Interviewer: A histidine sits where a helix gives way to a proline-containing loop in our target, a DUF3240 domain-containing protein from Methylobacillus.

The target sequence is: MSHTLIQLVVADRLEEAVIDWLLHYPQPLVFETGEVRQYGQPLHSLKEKVAGCRQQVLFTLELPSGQVDDLRSGLYQHFSTELVRFRAMKLE

The starting minibinder is: MARAENVIFEEPWQESPDGTAEYRLSGVRDEDGSIRYILKVRYRSRRTGERRVHYAQFEAGPGDTIEDYERLAEELADRVVDLLDEEDRRRR

Computed backbone of the complex, before any changes:
Amino acid sequence: MSHTLIQLVVADRLEEAVIDWLLHYPQPLVFETGEVRQYGQPLHSLKEKVAGCRQQVLFTLELPSGQVDDLRSGLYQHFSTELVRFRAMKLE
Amino acid sequence: MARAENVIFEEPWQESPDGTAEYRLSGVRDEDGSIRYILKVRYRSRRTGERRVHYAQFEAGPGDTIEDYERLAEELADRVVDLLDEEDRRRR
């Protein structure tokens, strides 16, 4: 059975909502969170311009590869793709 | 949509008995039929003044009732604040 590493890059203000959604998923998920700073994009708010970056939250979890599409589809029924970015990497 | 059907209930935010925190209990049914309870506690750190959120989850045992976990959530809300403030003090 193959597994896939999932990363969610989440707007800072949505961290709690995404944690809550993951915890209410119809199977128990184990995930990690960490603060990250995003560089290279144009920054618009004064706070971001002073910091020189965009503050975001990285979620990391592993899932059997066959379950990834359901998670992604369910996630995007609740969150916009602009605010929660989904990355998947199949593991061997 | 499909994931929301597994949520059995979500209680409103409630004040902890000593008033130092707010807590919220919810319940979910997993795909294997088992039930999990999710406790969310939000409070303000005495050391830093920052708002903090703590999460806990419990798998329901045979014969457990929702009332059992409502009682547990009430008891834990105050203890979580005390425990985490104790940890903050030791990390100075």

How do they meet?

Designer: The binder lays its strands and nearby loops against that histidine, target H24. The target helix also presents E16, I19, D20 and L23, and its loop runs from Y25 to P28. Every structure and outcome here is predicted by computation, and none is measured.

Interviewer: Binder D30 rests on target P26, and binder K40 forms a salt bridge with target D20. What does D30->H + K40->N do?

Designer: The variant ranks far lower, with no reliable placement on the target. Losing the salt bridge may be responsible, but the two edits cannot be separated.

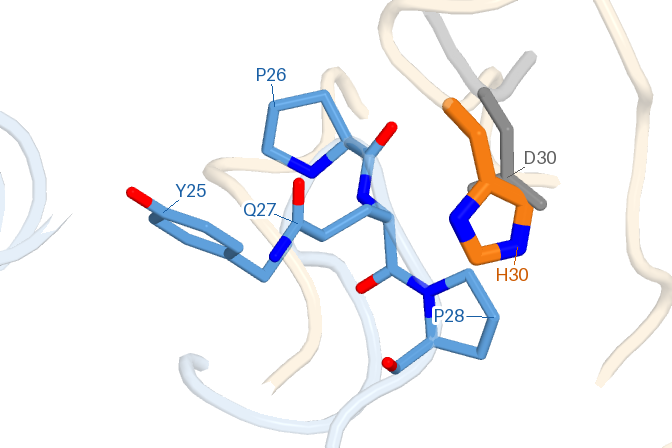
D30->H is overlaid on the earlier pose, with the old side chain gray, the new one orange and target Y25 to P28 blue. Only one of the repeated predictions is pictured each time, with dashes for its possible hydrogen bonds; the discussion ignores those that don't recur across predictions.

Interviewer: And K40->E alone, on strand 3 opposite target D20?

Designer: The predicted effect is strongly negative, and no clear pose emerges. An acid facing an acid probably turns attraction into repulsion.

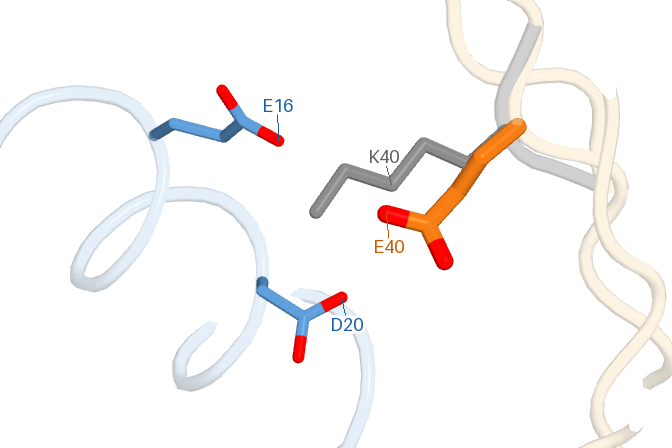
K40->E is overlaid beside target E16 and D20.

Interviewer: Binder V7 leans on target H24 from a loop. What about V7->E + K40->G?

Designer: That is far inferior by the score, with the docking uncertain. It removes both a nonpolar side chain and the bridging lysine, and either could matter.

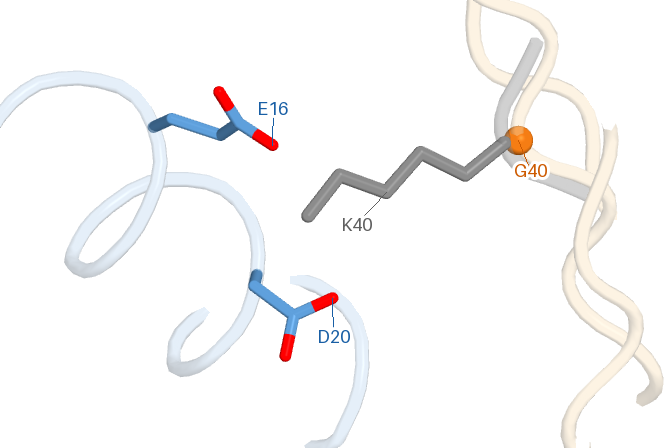
K40->G is superimposed near target E16 and D20.

Interviewer: Binder R36 hydrogen-bonds to the target backbone at L23 and Y25 and touches P28, while binder Y55 covers target I19 and L23. How does R36->S + Y55->L fare?

Designer: The modelled interface deteriorates sharply, leaving no dependable pose. The shorter side chains may fail to reach those partners. The starting sequence remains the working design.

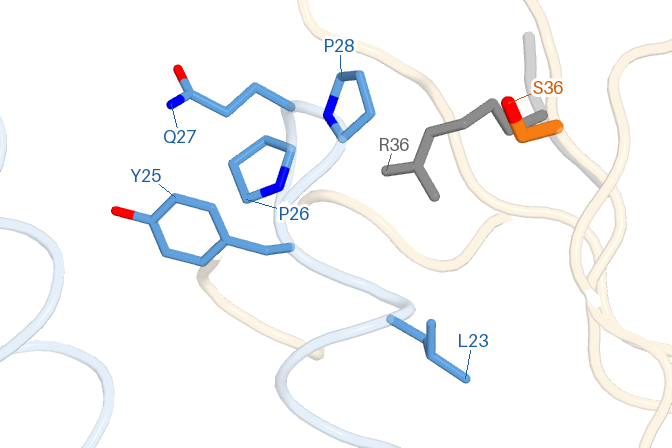
R36->S is overlaid near target L23, Y25 and P28.

Interviewer: Binder E10, on strand 1, lies close to target D20. What happens with E10->L?

Designer: It ranks higher and becomes the working design. The leucine makes no lasting target contact, but binder Y55 gains a hydrogen bond to target D20. The benefit likely comes from removing repulsion between two acids.

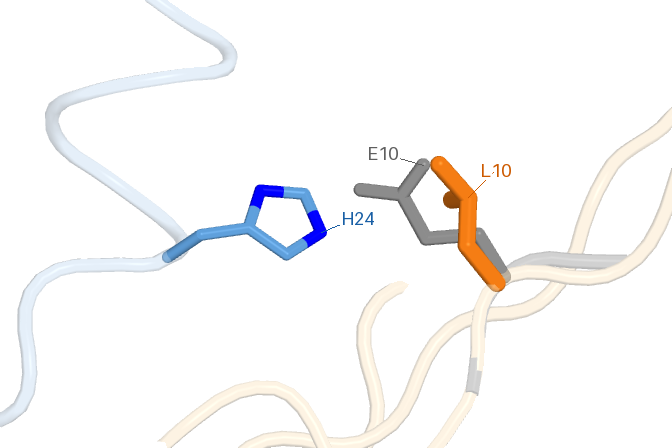
E10->L is shown with target H24.

Interviewer: Binder N6, in a loop, bonds to the backbone of target H24 and touches P26. And N6->G?

Designer: The ranking is about level, so asparagine stays. Glycine only grazes target P26, which suggests that the hydrogen bond is dispensable here.

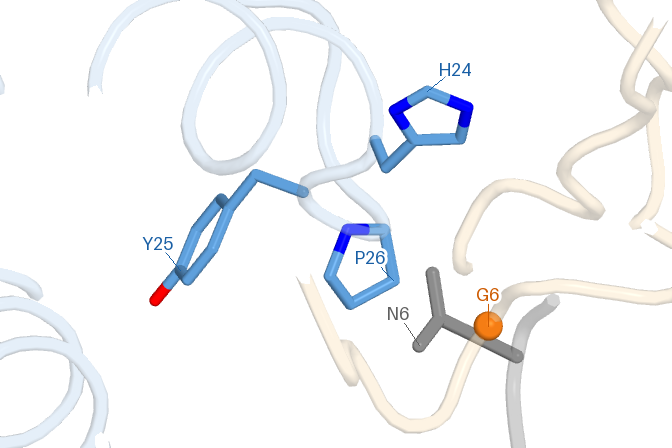
N6->G appears beside target H24, Y25 and P26.

Interviewer: What about R3->E, at a binder loop position with no regular target partner?

Designer: The predicted effect is neutral, and the edit is left out. Glutamate finds no partner either, so the charge is probably too distant to matter.

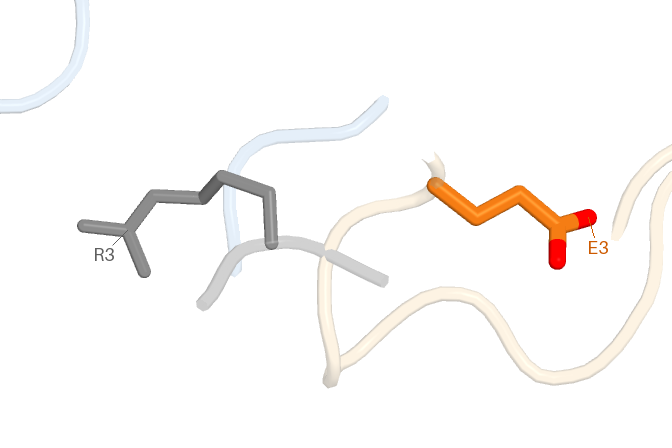
R3->E is shown with the old binder laid onto the new pose.

Interviewer: Binder E31 rests on target P26, with a hydrogen bond between their backbones. Binder Y55 now meets target I19, L23 and D20. What follows from E31->M + Y55->E?

Designer: The variant ranks far lower and has no trustworthy pose. An acid replacing the ring beside target D20 is a plausible cause, though the methionine may contribute.

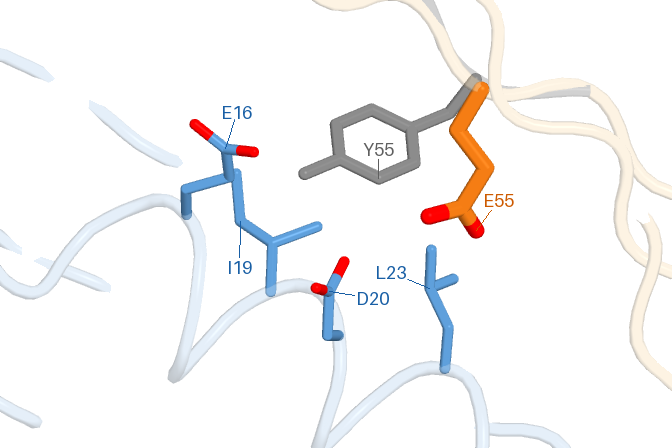
Y55->E is overlaid near target E16, I19, D20 and L23.

Interviewer: Binder S26 hydrogen-bonds to target H24, and binder I38 sits against target L23 and H24. How about S26->Q + I38->R?

Designer: By the score it is far inferior, and its placement is unresolved. Both side chains grow, perhaps crowding the histidine, and one brings charge into a nonpolar contact.

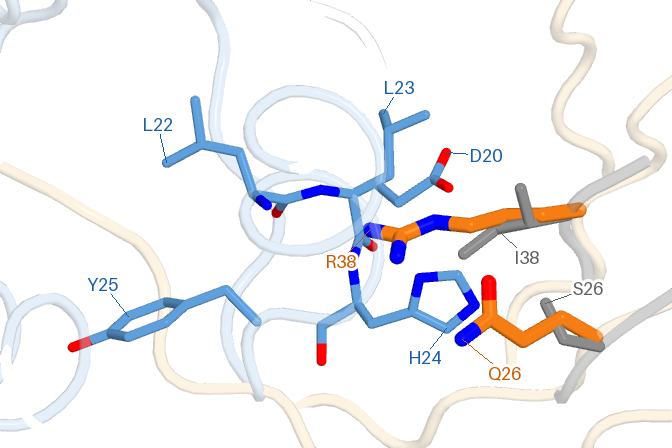
S26->Q + I38->R is overlaid around target D20, L23 and H24.

Interviewer: Back in the binder loop touching target P26, what does E31->R do?

Designer: The modelled interface improves, and the edit joins the working design. Arginine keeps the P26 contacts, lies against target Y25, and hydrogen-bonds to target Y25 and Q27. Binder D30 also gains a bond to the Q27 backbone. A long hydrogen-bond donor seems to suit this loop.

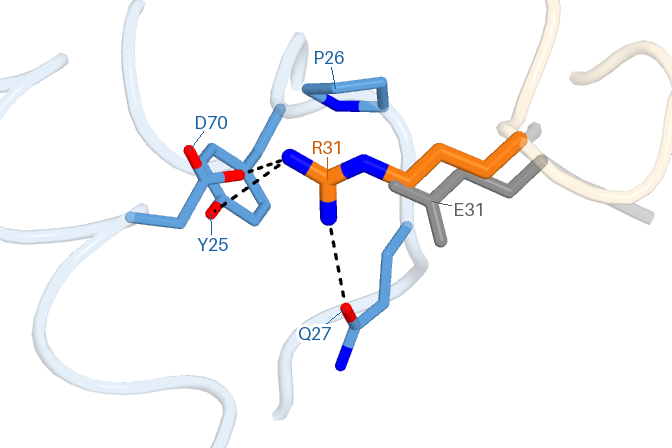
E31->R is shown with target Y25, P26, Q27 and D70.

Interviewer: And Y55->R, replacing the strand 4 ring that meets target I19, L23 and D20?

Designer: The predicted effect is heavily negative, with no settled pose. Arginine could in principle pair with D20, but the nonpolar I19 and L23 apparently need the broad surface of a ring.

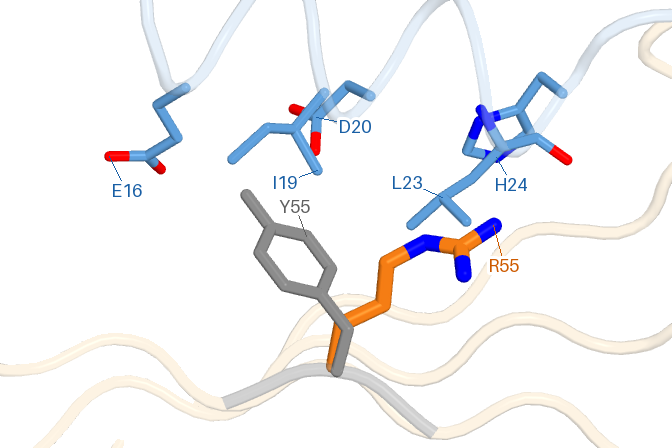
Y55->R is overlaid near target I19, D20 and L23.

Interviewer: Binder D30 now lies along target P26 to P28, bonding to the Q27 backbone. What if it changes along with that ring, in D30->N + Y55->W?

Designer: The variant is superior by the score, and both edits carry forward. Binder N30 touches only target P28, while W55 spreads over target E16, I19, D20 and L23 and still hydrogen-bonds to D20. Binder V53 also reaches target E16. The larger ring may explain the gain, but neither edit is isolated.

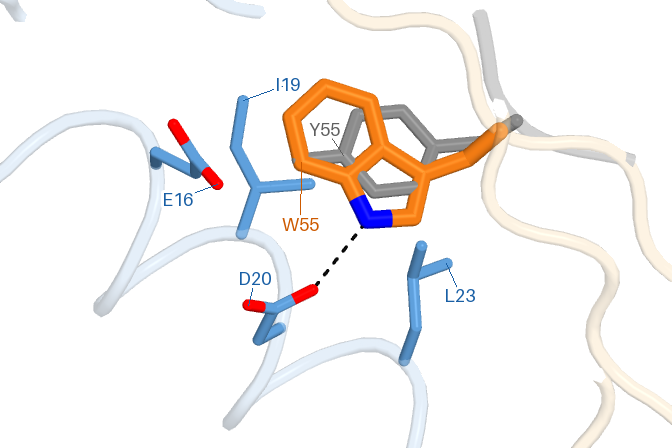
Y55->W appears with target E16, I19, D20 and L23.

Interviewer: Binder N6 still contacts target P26 and the H24 backbone. What about N6->H?

Designer: It ranks far lower, without a convincing pose. Since glycine is tolerated in an earlier working design, the ring's bulk is a likelier cause than a lost hydrogen bond.

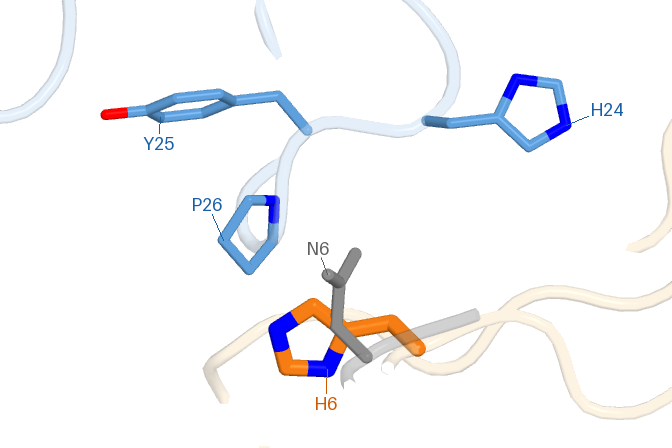
N6->H is superimposed beside target H24, Y25 and P26.

Interviewer: Binder K40 now forms salt bridges with both target E16 and D20. How does K40->W do?

Designer: The modelled interface deteriorates severely, and the docking becomes uncertain. Tryptophan cannot pair with those acids. Every variant lacking this lysine fares badly, which points to a need for its positive charge.

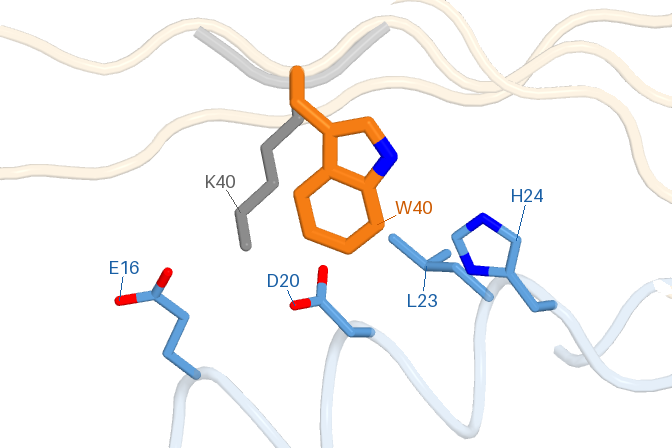
K40->W is overlaid near target E16, D20, L23 and H24.

Interviewer: Binder Q14 sits in a loop without a stable target contact. And Q14->R?

Designer: It is about equal by the score and is not kept. Arginine also stays clear of the target, so added positive charge seems to need a partner to help.

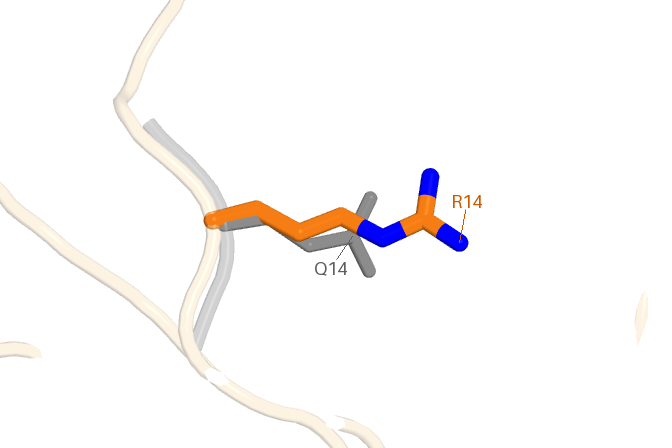
Q14->R is shown on the binder alone.

Interviewer: What of I8->L, at a strand 1 position that likewise lacks a consistent target partner?

Designer: The ranking hardly moves, and isoleucine stays. Leucine gains no contact, and the strand presumably accepts either similar side chain.

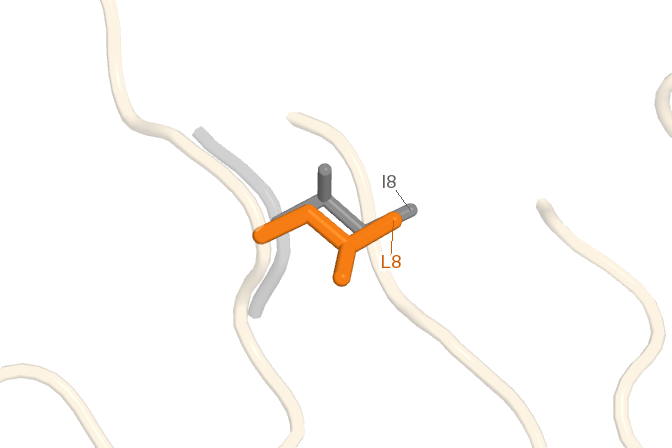
I8->L is shown in close-up on the binder.

Interviewer: Binder S26, on strand 2, hydrogen-bonds to target H24. What does S26->N do?

Designer: The predicted effect is negative, so serine remains. Asparagine keeps the bond and also presses against H24, so the contacts alone don't explain the drop. Space may be tight there.

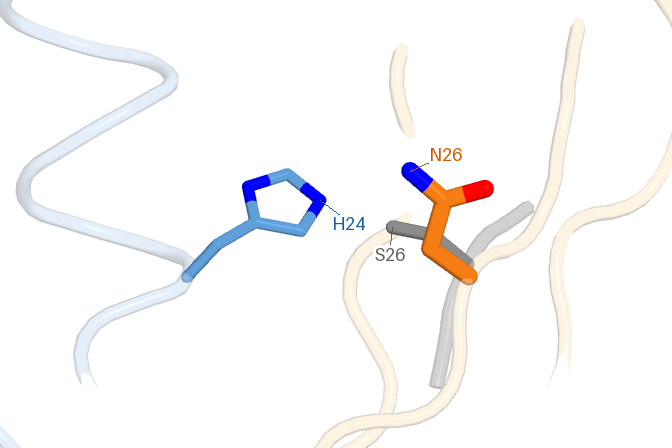
S26->N appears beside target H24.

Interviewer: On strand 3, binder R36 still reaches target P28 and the backbone of L23 and Y25. How about R36->L?

Designer: That variant is far inferior by the score, with no secure placement. Leucine's side chain cannot donate hydrogen bonds, so it probably leaves the backbone carbonyls at the end of the target helix without a partner.

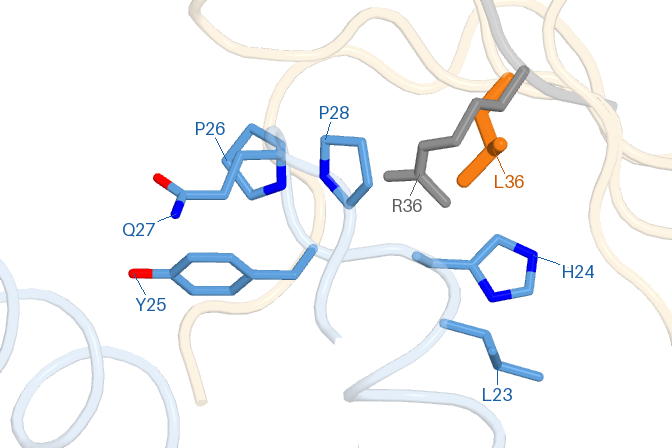
R36->L is overlaid along target L23 to P28.

Interviewer: And I38->Q, on the same strand, where isoleucine meets target L23 and H24?

Designer: It ranks far lower, and no reliable complex is predicted. A polar amide likely suits this nonpolar contact poorly, which also fits the variant carrying arginine here.

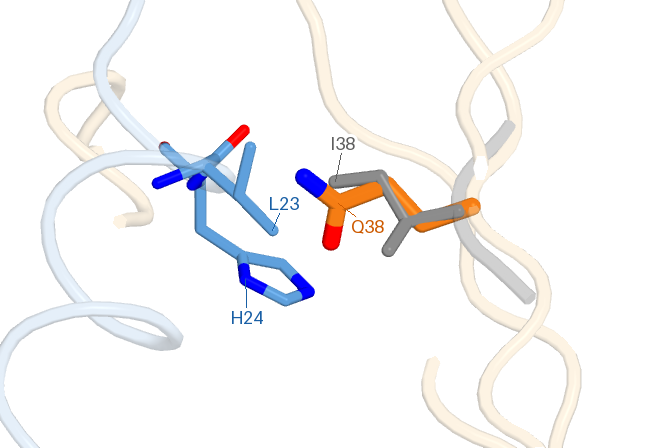
I38->Q is superimposed beside target L23 and H24.

Interviewer: Which design is best overall?

Designer: The one carrying E10->L + D30->N + E31->R + Y55->W. It ranks far higher than the start and its interface is confidently predicted, though whether it really binds is unknown.

Its sequence is: MARAENVIFLEPWQESPDGTAEYRLSGVRNRDGSIRYILKVRYRSRRTGERRVHWAQFEAGPGDTIEDYERLAEELADRVVDLLDEEDRRRR

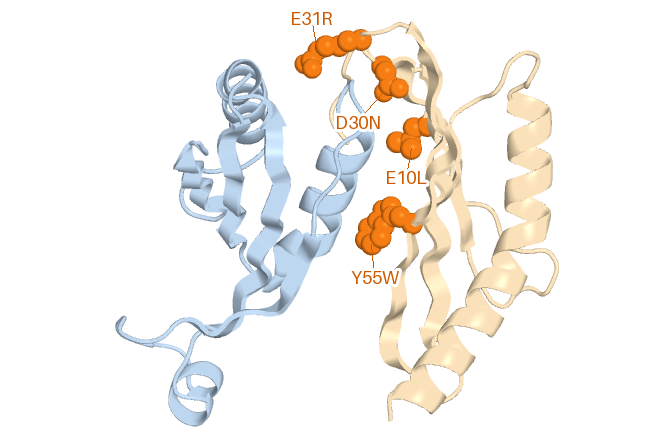
The final complex shows the target in pale blue and the binder in pale orange, with the changed side chains as orange spheres.

Interviewer: What does this target want from a binder?

Designer: Along the helix, the predictions favor positive charge facing target E16 and D20, chiefly binder K40, with binder R51 also pairing with E16. They favor nonpolar cover beside it: binder I38 against target L23 and H24, and a large aromatic at binder position 55 that spans target I19 and L23 while hydrogen-bonding to D20.

Around target H24 and the following loop, they favor a small polar residue at binder position 26, arginine at 36 to bond to the backbone, and arginine at 31 to reach target Q27. They argue against acids near target D20, polar side chains at binder position 38, extra bulk at 6 or 26, and giving up R36, K40 or the ring at 55.